Fitting a minibinder to the strands of a DUF35 protein

An exposed beta strand poses two chemical problems at once. Its backbone offers hydrogen bonds that demand precise alignment, while the sheet beside it mixes greasy side chains with hydroxyls and acids. A binder has to cover the greasy parts without leaving the polar ones buried and unpartnered. Here that surface belongs to a DUF35 domain-containing protein from an unclassified Planctomycetota bacterium, and the binder is an 86-residue miniprotein.

The target sequence, which may be one domain of the protein: MERKNCNQDLSGWQGDIPVTNLYTVGIAGGEFFSALKERGKVLGTRCNKCDFTYVPARYFCERCFATLNEYVEILDEGIIETYTVCYVDVDNKPLKEPEIIAAIKLNGASTILIHIIKAEPSKISVGKKVKAIFHPKVKRRGVITDIKYFVLS

The starting binder: GEAYIEMEGNLEMESVRRLAEVLQKNFPEFIKDKKYDKKKDVYTLILKIPKKYRKNIKKFQIDLLMARANSKSPEEAKKRLEKIFN

Co-folded model of the target and the binder:
Amino acid sequence: MERKNCNQDLSGWQGDIPVTNLYTVGIAGGEFFSALKERGKVLGTRCNKCDFTYVPARYFCERCFATLNEYVEILDEGIIETYTVCYVDVDNKPLKEPEIIAAIKLNGASTILIHIIKAEPSKISVGKKVKAIFHPKVKRRGVITDIKYFVLS
Amino acid sequence: GEAYIEMEGNLEMESVRRLAEVLQKNFPEFIKDKKYDKKKDVYTLILKIPKKYRKNIKKFQIDLLMARANSKSPEEAKKRLEKIFN
């Protein structure tokens, strides 16, 4: 399970973030994850009927149920829509570095993407601009954590 | 003591306002503190971490964000938050 461990391999970030499992329905097959892995790109799918662009990419429009076959490259920059900061570990002891998880709306997307922000909590606020930082290609595995984290930009 | 996290959202965004209102109305015992910055029009909730999330605080953070992202009505927000806090 935790072999999706790019952070466990590299430094003081521990554990897995189950973002791939929790907030999206019908992620379009391997196209989205292949783009992360092979090209360092975020793909969305567009529903022209609803004027709506899904990120992560989805195979069906949740609004009209049309099959989505128009893939678009989405910018790796966006804004913070909302966020959470956790200052304690599971034993209620202060974390060395607080953990920030945010809902990020990428430029060109109609949906949000949940991911880690690496930043000082005092510098985070709704509306701040962020940019994705990808792992080097050789370390990418075709998972959402191929984006290592977002940083303020 | 109780573990807690901080959640911030702009109240002008409908989904953030909806979630905050449902949390305050239906789950007040899990709100440790709340702050409203009038200049930024930003609302911050300091929340207690439910016991079932004590071993996976990141899942609590993610589930809260997903409840905000997927709720289209106060009733839907309440159902999603009940799964988190019950």

All structures and outcomes here are computed, and none is measured. In the starting model, the binder's first strand pairs with target Y83 and V85, while its second helix lies across target T82, T84, I101 and I114. A script picks the changes, and each mutant is built from and compared with the incumbent, the best design so far. Changed residues always belong to the binder.

We begin with E6->Q/K58->E. On the first strand, E6 pairs with the backbone of target V85 and hydrogen bonds to target Y87. On the second helix, K58 forms a salt bridge with target E99 and rests on target I101. The mutant ranks worse, and the model cannot place it reliably. Setting an acid opposite E99 plausibly turns attraction into repulsion, though Q6 may contribute.

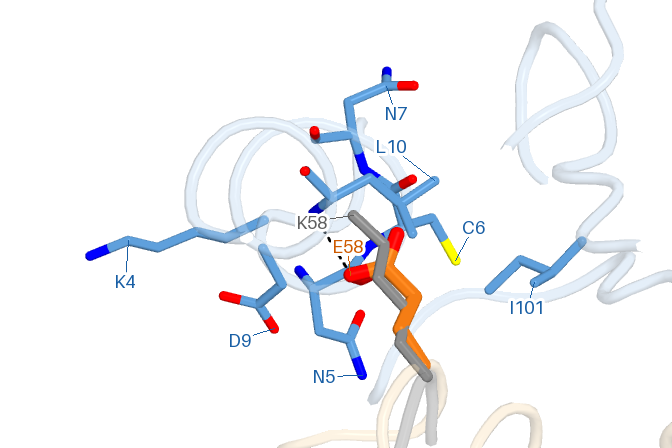
K58->E with target K4, D9, L10 and I101, showing the old side chain in gray, the new one in orange and target residues in blue. These views use one predicted model apiece and draw its polar contacts as dashes; a bond that most other predictions lack is treated as absent in the text.

I57->W/Q61->Y puts aromatic rings on the second helix. I57 lies against target C86 and V88, while Q61 hydrogen bonds to target T84 and the backbone of target E99. The predicted effect is strongly negative, with no trustworthy binding arrangement. The rings may be too bulky, and tyrosine is unlikely to reproduce the bonds of a glutamine amide.

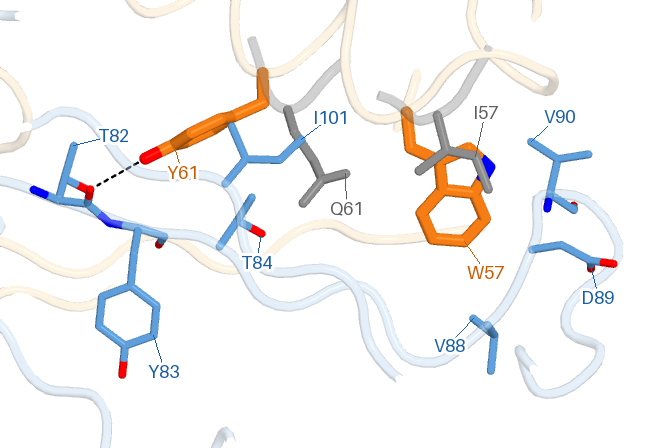
Q61->Y and I57->W with target T84, V88, V90 and I101.

Q61->W/I62->A alters that same glutamine and its neighbor, which touches target L22 and I101. This mutant scores far below the incumbent, and its position on the target is uncertain. Losing the amide and losing nonpolar cover over I101 are both reasonable suspects.

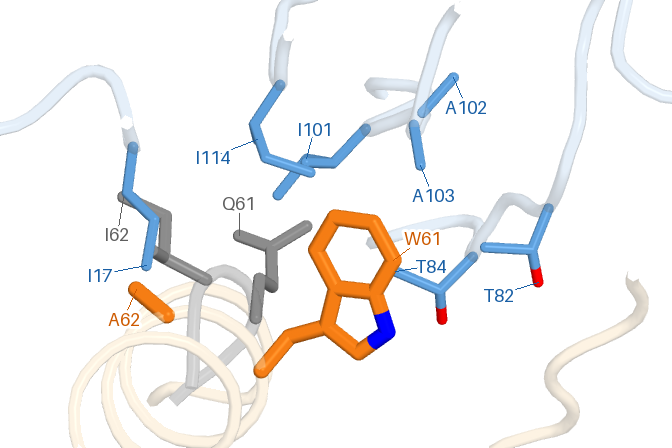
Q61->W and I62->A with target T84, I101, A103 and I114.

E6->D/I62->R shortens the acid that reaches target Y87 and replaces the isoleucine on target L22 and I101. It is expected to be a much weaker binder, and again no dependable complex emerges. Arginine would bring a charge into greasy surroundings, a likely cost that cannot be separated from the effect of D6.

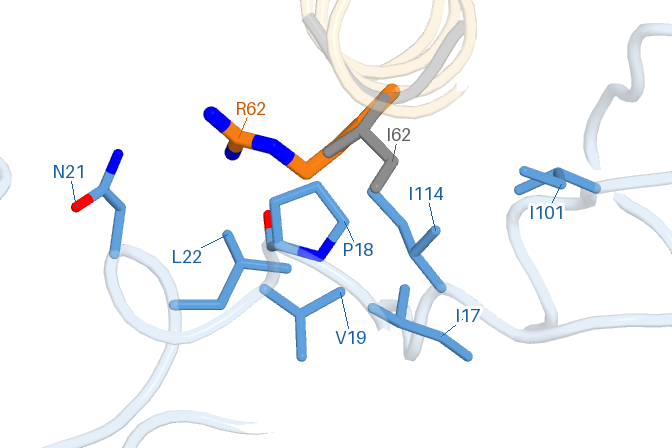
I62->R with target P18, V19, L22 and I101.

I5->M/I62->F keeps both positions hydrophobic. I5 sits on target T84 and C86, and I62 on target L22 and I101. The pair is expected to reduce affinity. M5 retains T84 but loses C86, while F62 leaves its old partners for target W13, P18 and I114. Shape seems to matter here as well as greasiness.

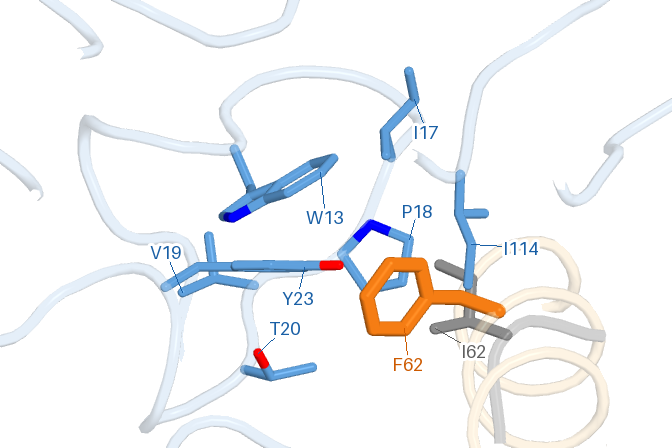
I62->F with target W13, P18, V19 and I114.

R54->E/N56->Y changes the loop before the second helix, where both residues only graze target V90. The mutant ranks far worse and has no well-defined placement. Such faint original contacts do not explain the drop, though the loop's own conformation may be disturbed.

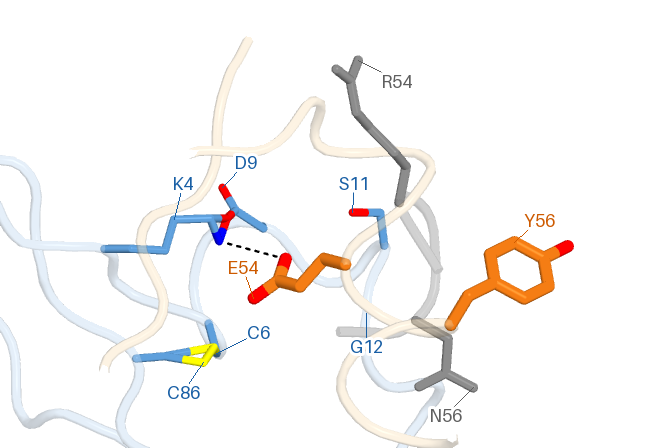
R54->E and N56->Y with target K4, D9, S11 and C86.

In E2->D/I5->F, the starting residues are a glutamate that brushes target N92 and the isoleucine on target T84 and C86. The predicted effect is negative. D2 makes a backbone hydrogen bond to N92, but F5 misses C86, and binder R68 loses its salt bridge to target E81. Since methionine also lost C86, the compact, branched isoleucine may fit this spot better.

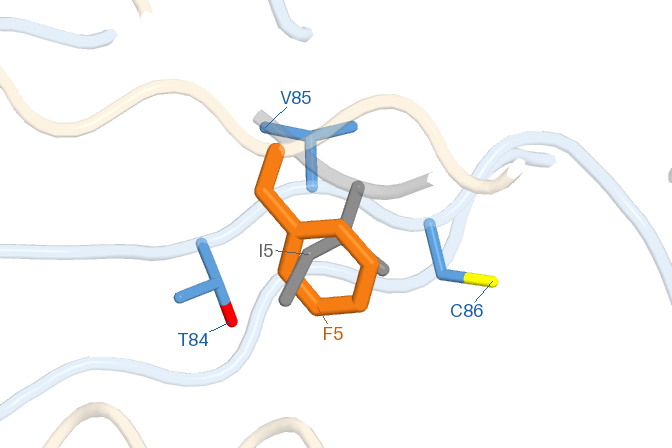
I5->F with target T84, V85 and C86.

V16->P/M66->S involves both helices. V16, in the first, has no lasting contact with the target, while M66, in the second, leans on target L22 and I114. The mutant scores above the incumbent and takes its place, so both changes carry forward. P16 still makes no consistent contact, and S66 only skims I114. The contacts do not explain the gain, although a smaller residue at 66 might let the helix settle differently.

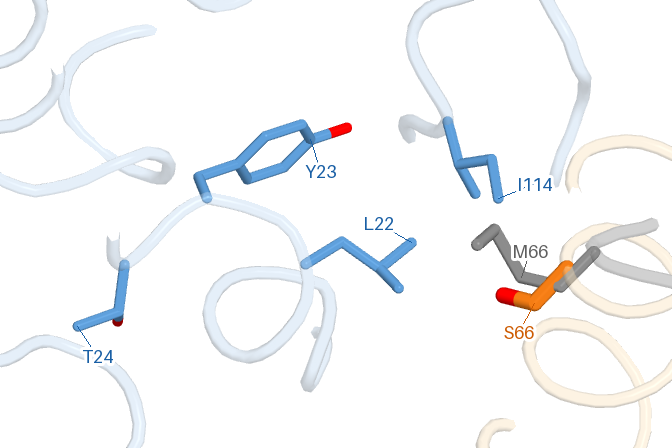
M66->S with target L22, Y23, T24 and I114.

E6->R/N56->W reverses the charge of the strand residue bonded to target V85 and Y87, and enlarges a loop residue that now sits clear of the target. It is expected to be a far weaker binder. The binder shifts, with R6 keeping the V85 pairing but reaching to target Y83 and the backbone of target P121, while W56 meets target L10. These new contacts may come at the price of a poorer overall fit.

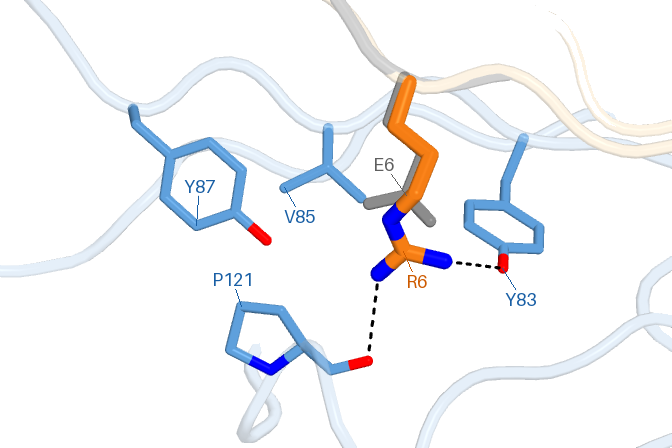
E6->R with target Y83, V85, Y87 and P121.

S15->R/R54->K changes a first-helix serine with no regular target partner and the loop arginine that grazes target V90. The ranking is about the same, and the incumbent stays. R15 finds no partner either, and K54 keeps the same charge and faint contact, so the interface has little reason to respond.

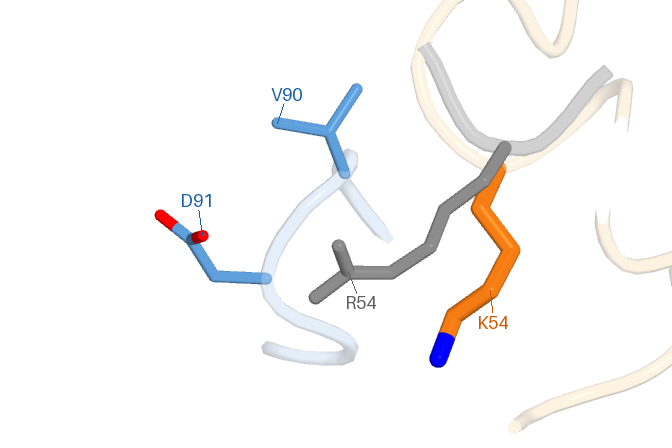
R54->K with target V90 and D91.

K55->Q/I57->E replaces a loop lysine at the fringe of target V90 and the helix isoleucine on target C86. The mutant scores far below the incumbent. Q55 stays peripheral, while E57 touches C86 and V90 and hydrogen bonds to the V90 backbone. That bond probably does not repay the cost of stripping water from a carboxylate against nonpolar residues.

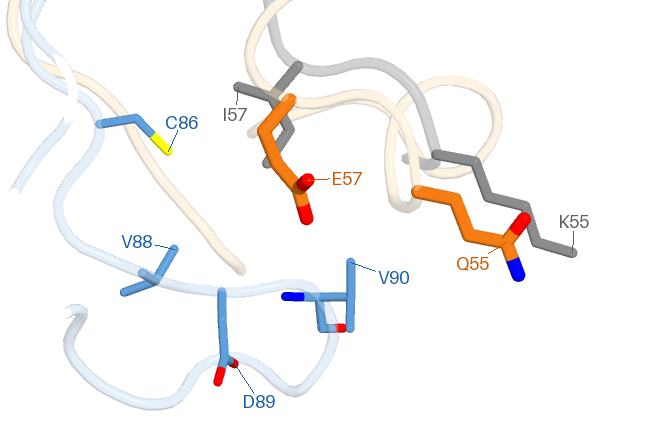
I57->E and K55->Q with target C86, V88, D89 and V90.

I62->M/L65->N alters the middle of the second helix. I62 now contacts target P18, V19 and I101, and L65 nestles among target T82, T84, I101, A102 and I114. The pair is expected to reduce affinity sharply. The binder moves, M62 touches target W13 and I101, and N65 hydrogen bonds to T84 and the I101 backbone while losing I114. Polar bonds appear to be a poor substitute for leucine's packing, though M62 may share the blame.

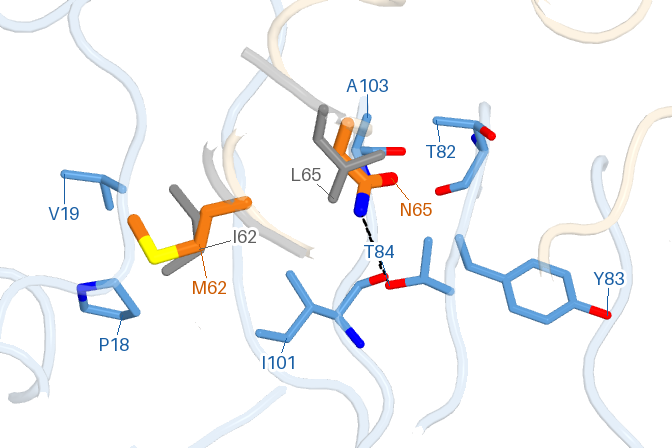
L65->N and I62->M with target P18, T82, T84 and I101.

R54->Q/I57->P removes the loop charge near target V90 and swaps the isoleucine on target C86 for proline. The predicted effect is neutral, and neither change is kept. Q54 remains marginal, P57 covers C86 and V90, and binder Q61 also reaches C86. Proline is compact, nonpolar and often comfortable at the start of a helix, which may distinguish it from the tryptophan and glutamate tried here.

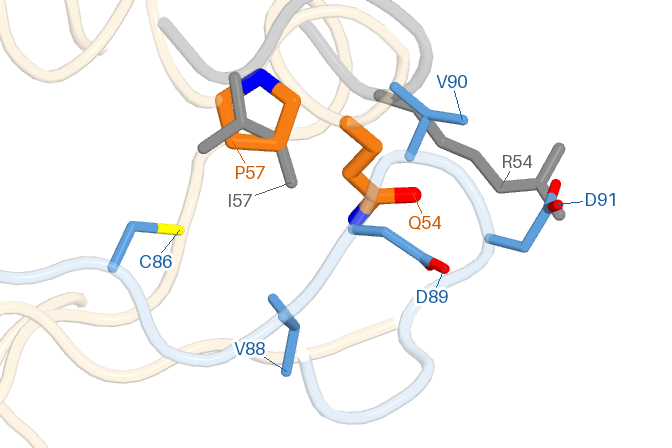
I57->P and R54->Q with target C86, V88 and V90.

S15->R/R68->Q pairs a change at the unengaged serine with one at the second-helix arginine, which forms a salt bridge with target E81 and a hydrogen bond with target T82. The mutant is expected to be a much stronger binder and becomes the incumbent. R15 now supplies the E81 salt bridge and lies against target I112, while Q68 keeps the T82 bond. As the binder shifts, its M13 and P16 gain contact with E81, and its E8 bonds to the backbone of target V126. R15 made no contact while R68 was present, so the changes probably cooperate, with glutamine freeing E81 for an arginine on the other helix.

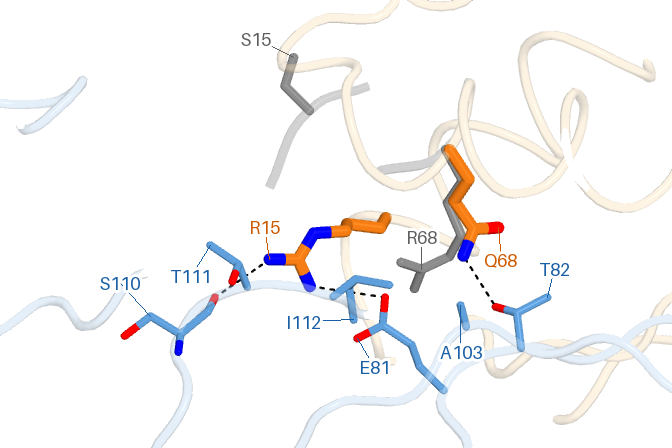
R68->Q and S15->R with target E81, T82, S110 and I112.

G1->S/E8->D changes the terminal glycine, loosely near target N92, and shortens a strand glutamate. E8 bonds to target Y83 through both backbone and side chain and also reaches the backbone of target V126. The mutant ranks far worse. S1 stays at the margin, but D8 loses those hydrogen bonds and merely rests on V126. Binder M13 and P16 also leave target E81, and R15 leaves target I112. Aspartate is probably too short to hold this end of the interface together.

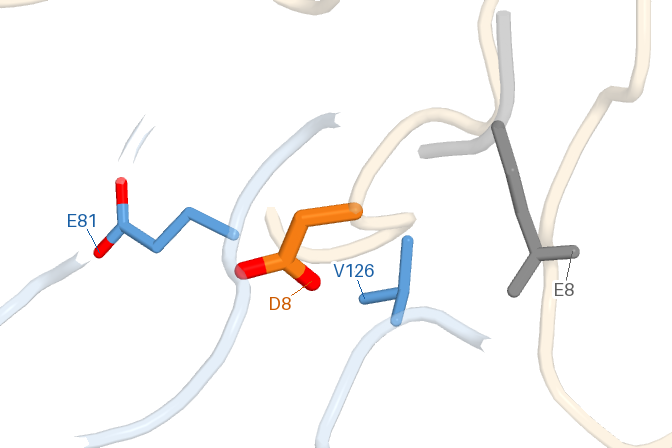
E8->D with target E81 and V126, with the old binder overlaid on the new pose.

E6->Y/G9->M enlarges two strand residues. E6 pairs with target V85 and now rests against target Y87, while G9 lightly touches target E81, T82 and V126. The mutant scores level with the incumbent, which stays. Y6 preserves both of the glutamate's contacts, M9 remains peripheral, and binder Q68 gains a hydrogen bond to E81. Position 6 apparently needs no acid, since a side chain that can lie on Y87 leaves the strand pairing intact.

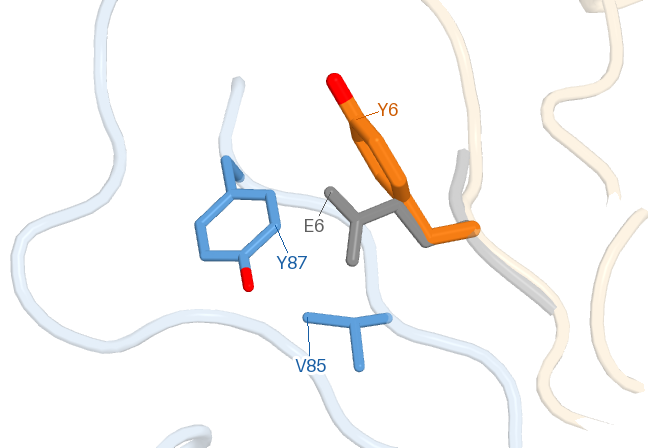
E6->Y with target V85 and Y87.

K55->E/L65->A reverses the loop charge near target V90 and trims the leucine set among target T82, T84, I101, A102 and I114. The predicted effect is negative. E55 touches target K4, and A65 keeps only I114. Some contacts form elsewhere, but binder Q61 loses its packing against T84, as I62 does against I101. Alanine likely leaves a hollow that loosens its neighbors, though E55 may also matter.

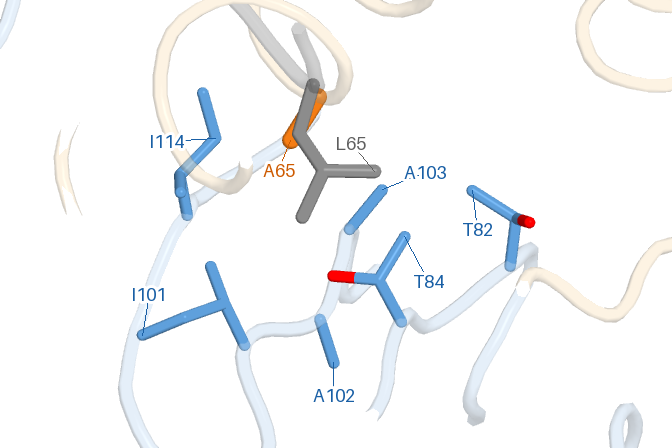
L65->A with target T82, T84, I101 and I114.

M7->V/R15->H changes the strand methionine lying over target T82 and T84, along with the arginine that engages target E81 and I112. It is expected to be a weaker binder. V7 reaches only T84, and H15 hardly meets E81. Both replacements are shorter, and histidine is mostly uncharged at neutral pH, so either could account for the loss.

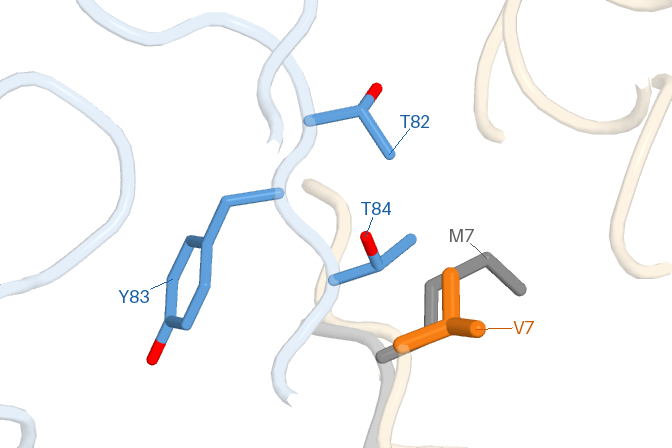
M7->V with target T82, Y83 and T84.

The best design overall carries S15->R/V16->P/M66->S/R68->Q. It ranks far better than the start, and its interface is predicted with confidence.

Its sequence: GEAYIEMEGNLEMERPRRLAEVLQKNFPEFIKDKKYDKKKDVYTLILKIPKKYRKNIKKFQIDLLSAQANSKSPEEAKKRLEKIFN

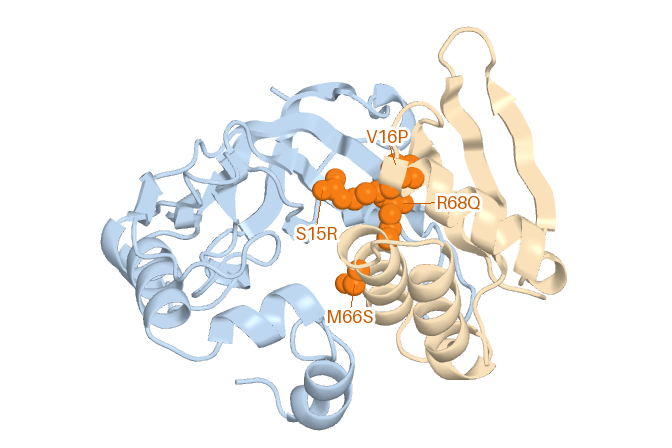
The final complex, with the target in pale blue, the binder in pale orange and side chains that differ from the start as orange spheres.

For this target, the predictions favor a binder strand paired with target V85 and Y83 through positions 6 and 8. Position 6 accepts glutamate or tyrosine against target Y87, while position 8 appears to need glutamate's reach. Beside them, binder I5 and M7 cover target T82, T84 and C86. On the second helix, the models prefer a compact nonpolar residue at 57, isoleucine at 62 and leucine at 65 over the patch formed by target C86, I101 and I114, with a small serine sufficient at 66.

The favored polar partners are binder Q61 for target T84, K58 for target E99, and R15 for target E81, accompanied by Q68 on target T82. The predictions argue against bulky rings at 57, 61 or 62, charges on the greasy patch, an acid facing E99, and shorter side chains at 8 or 65. Because the changes came in pairs, these preferences for individual positions remain inferences.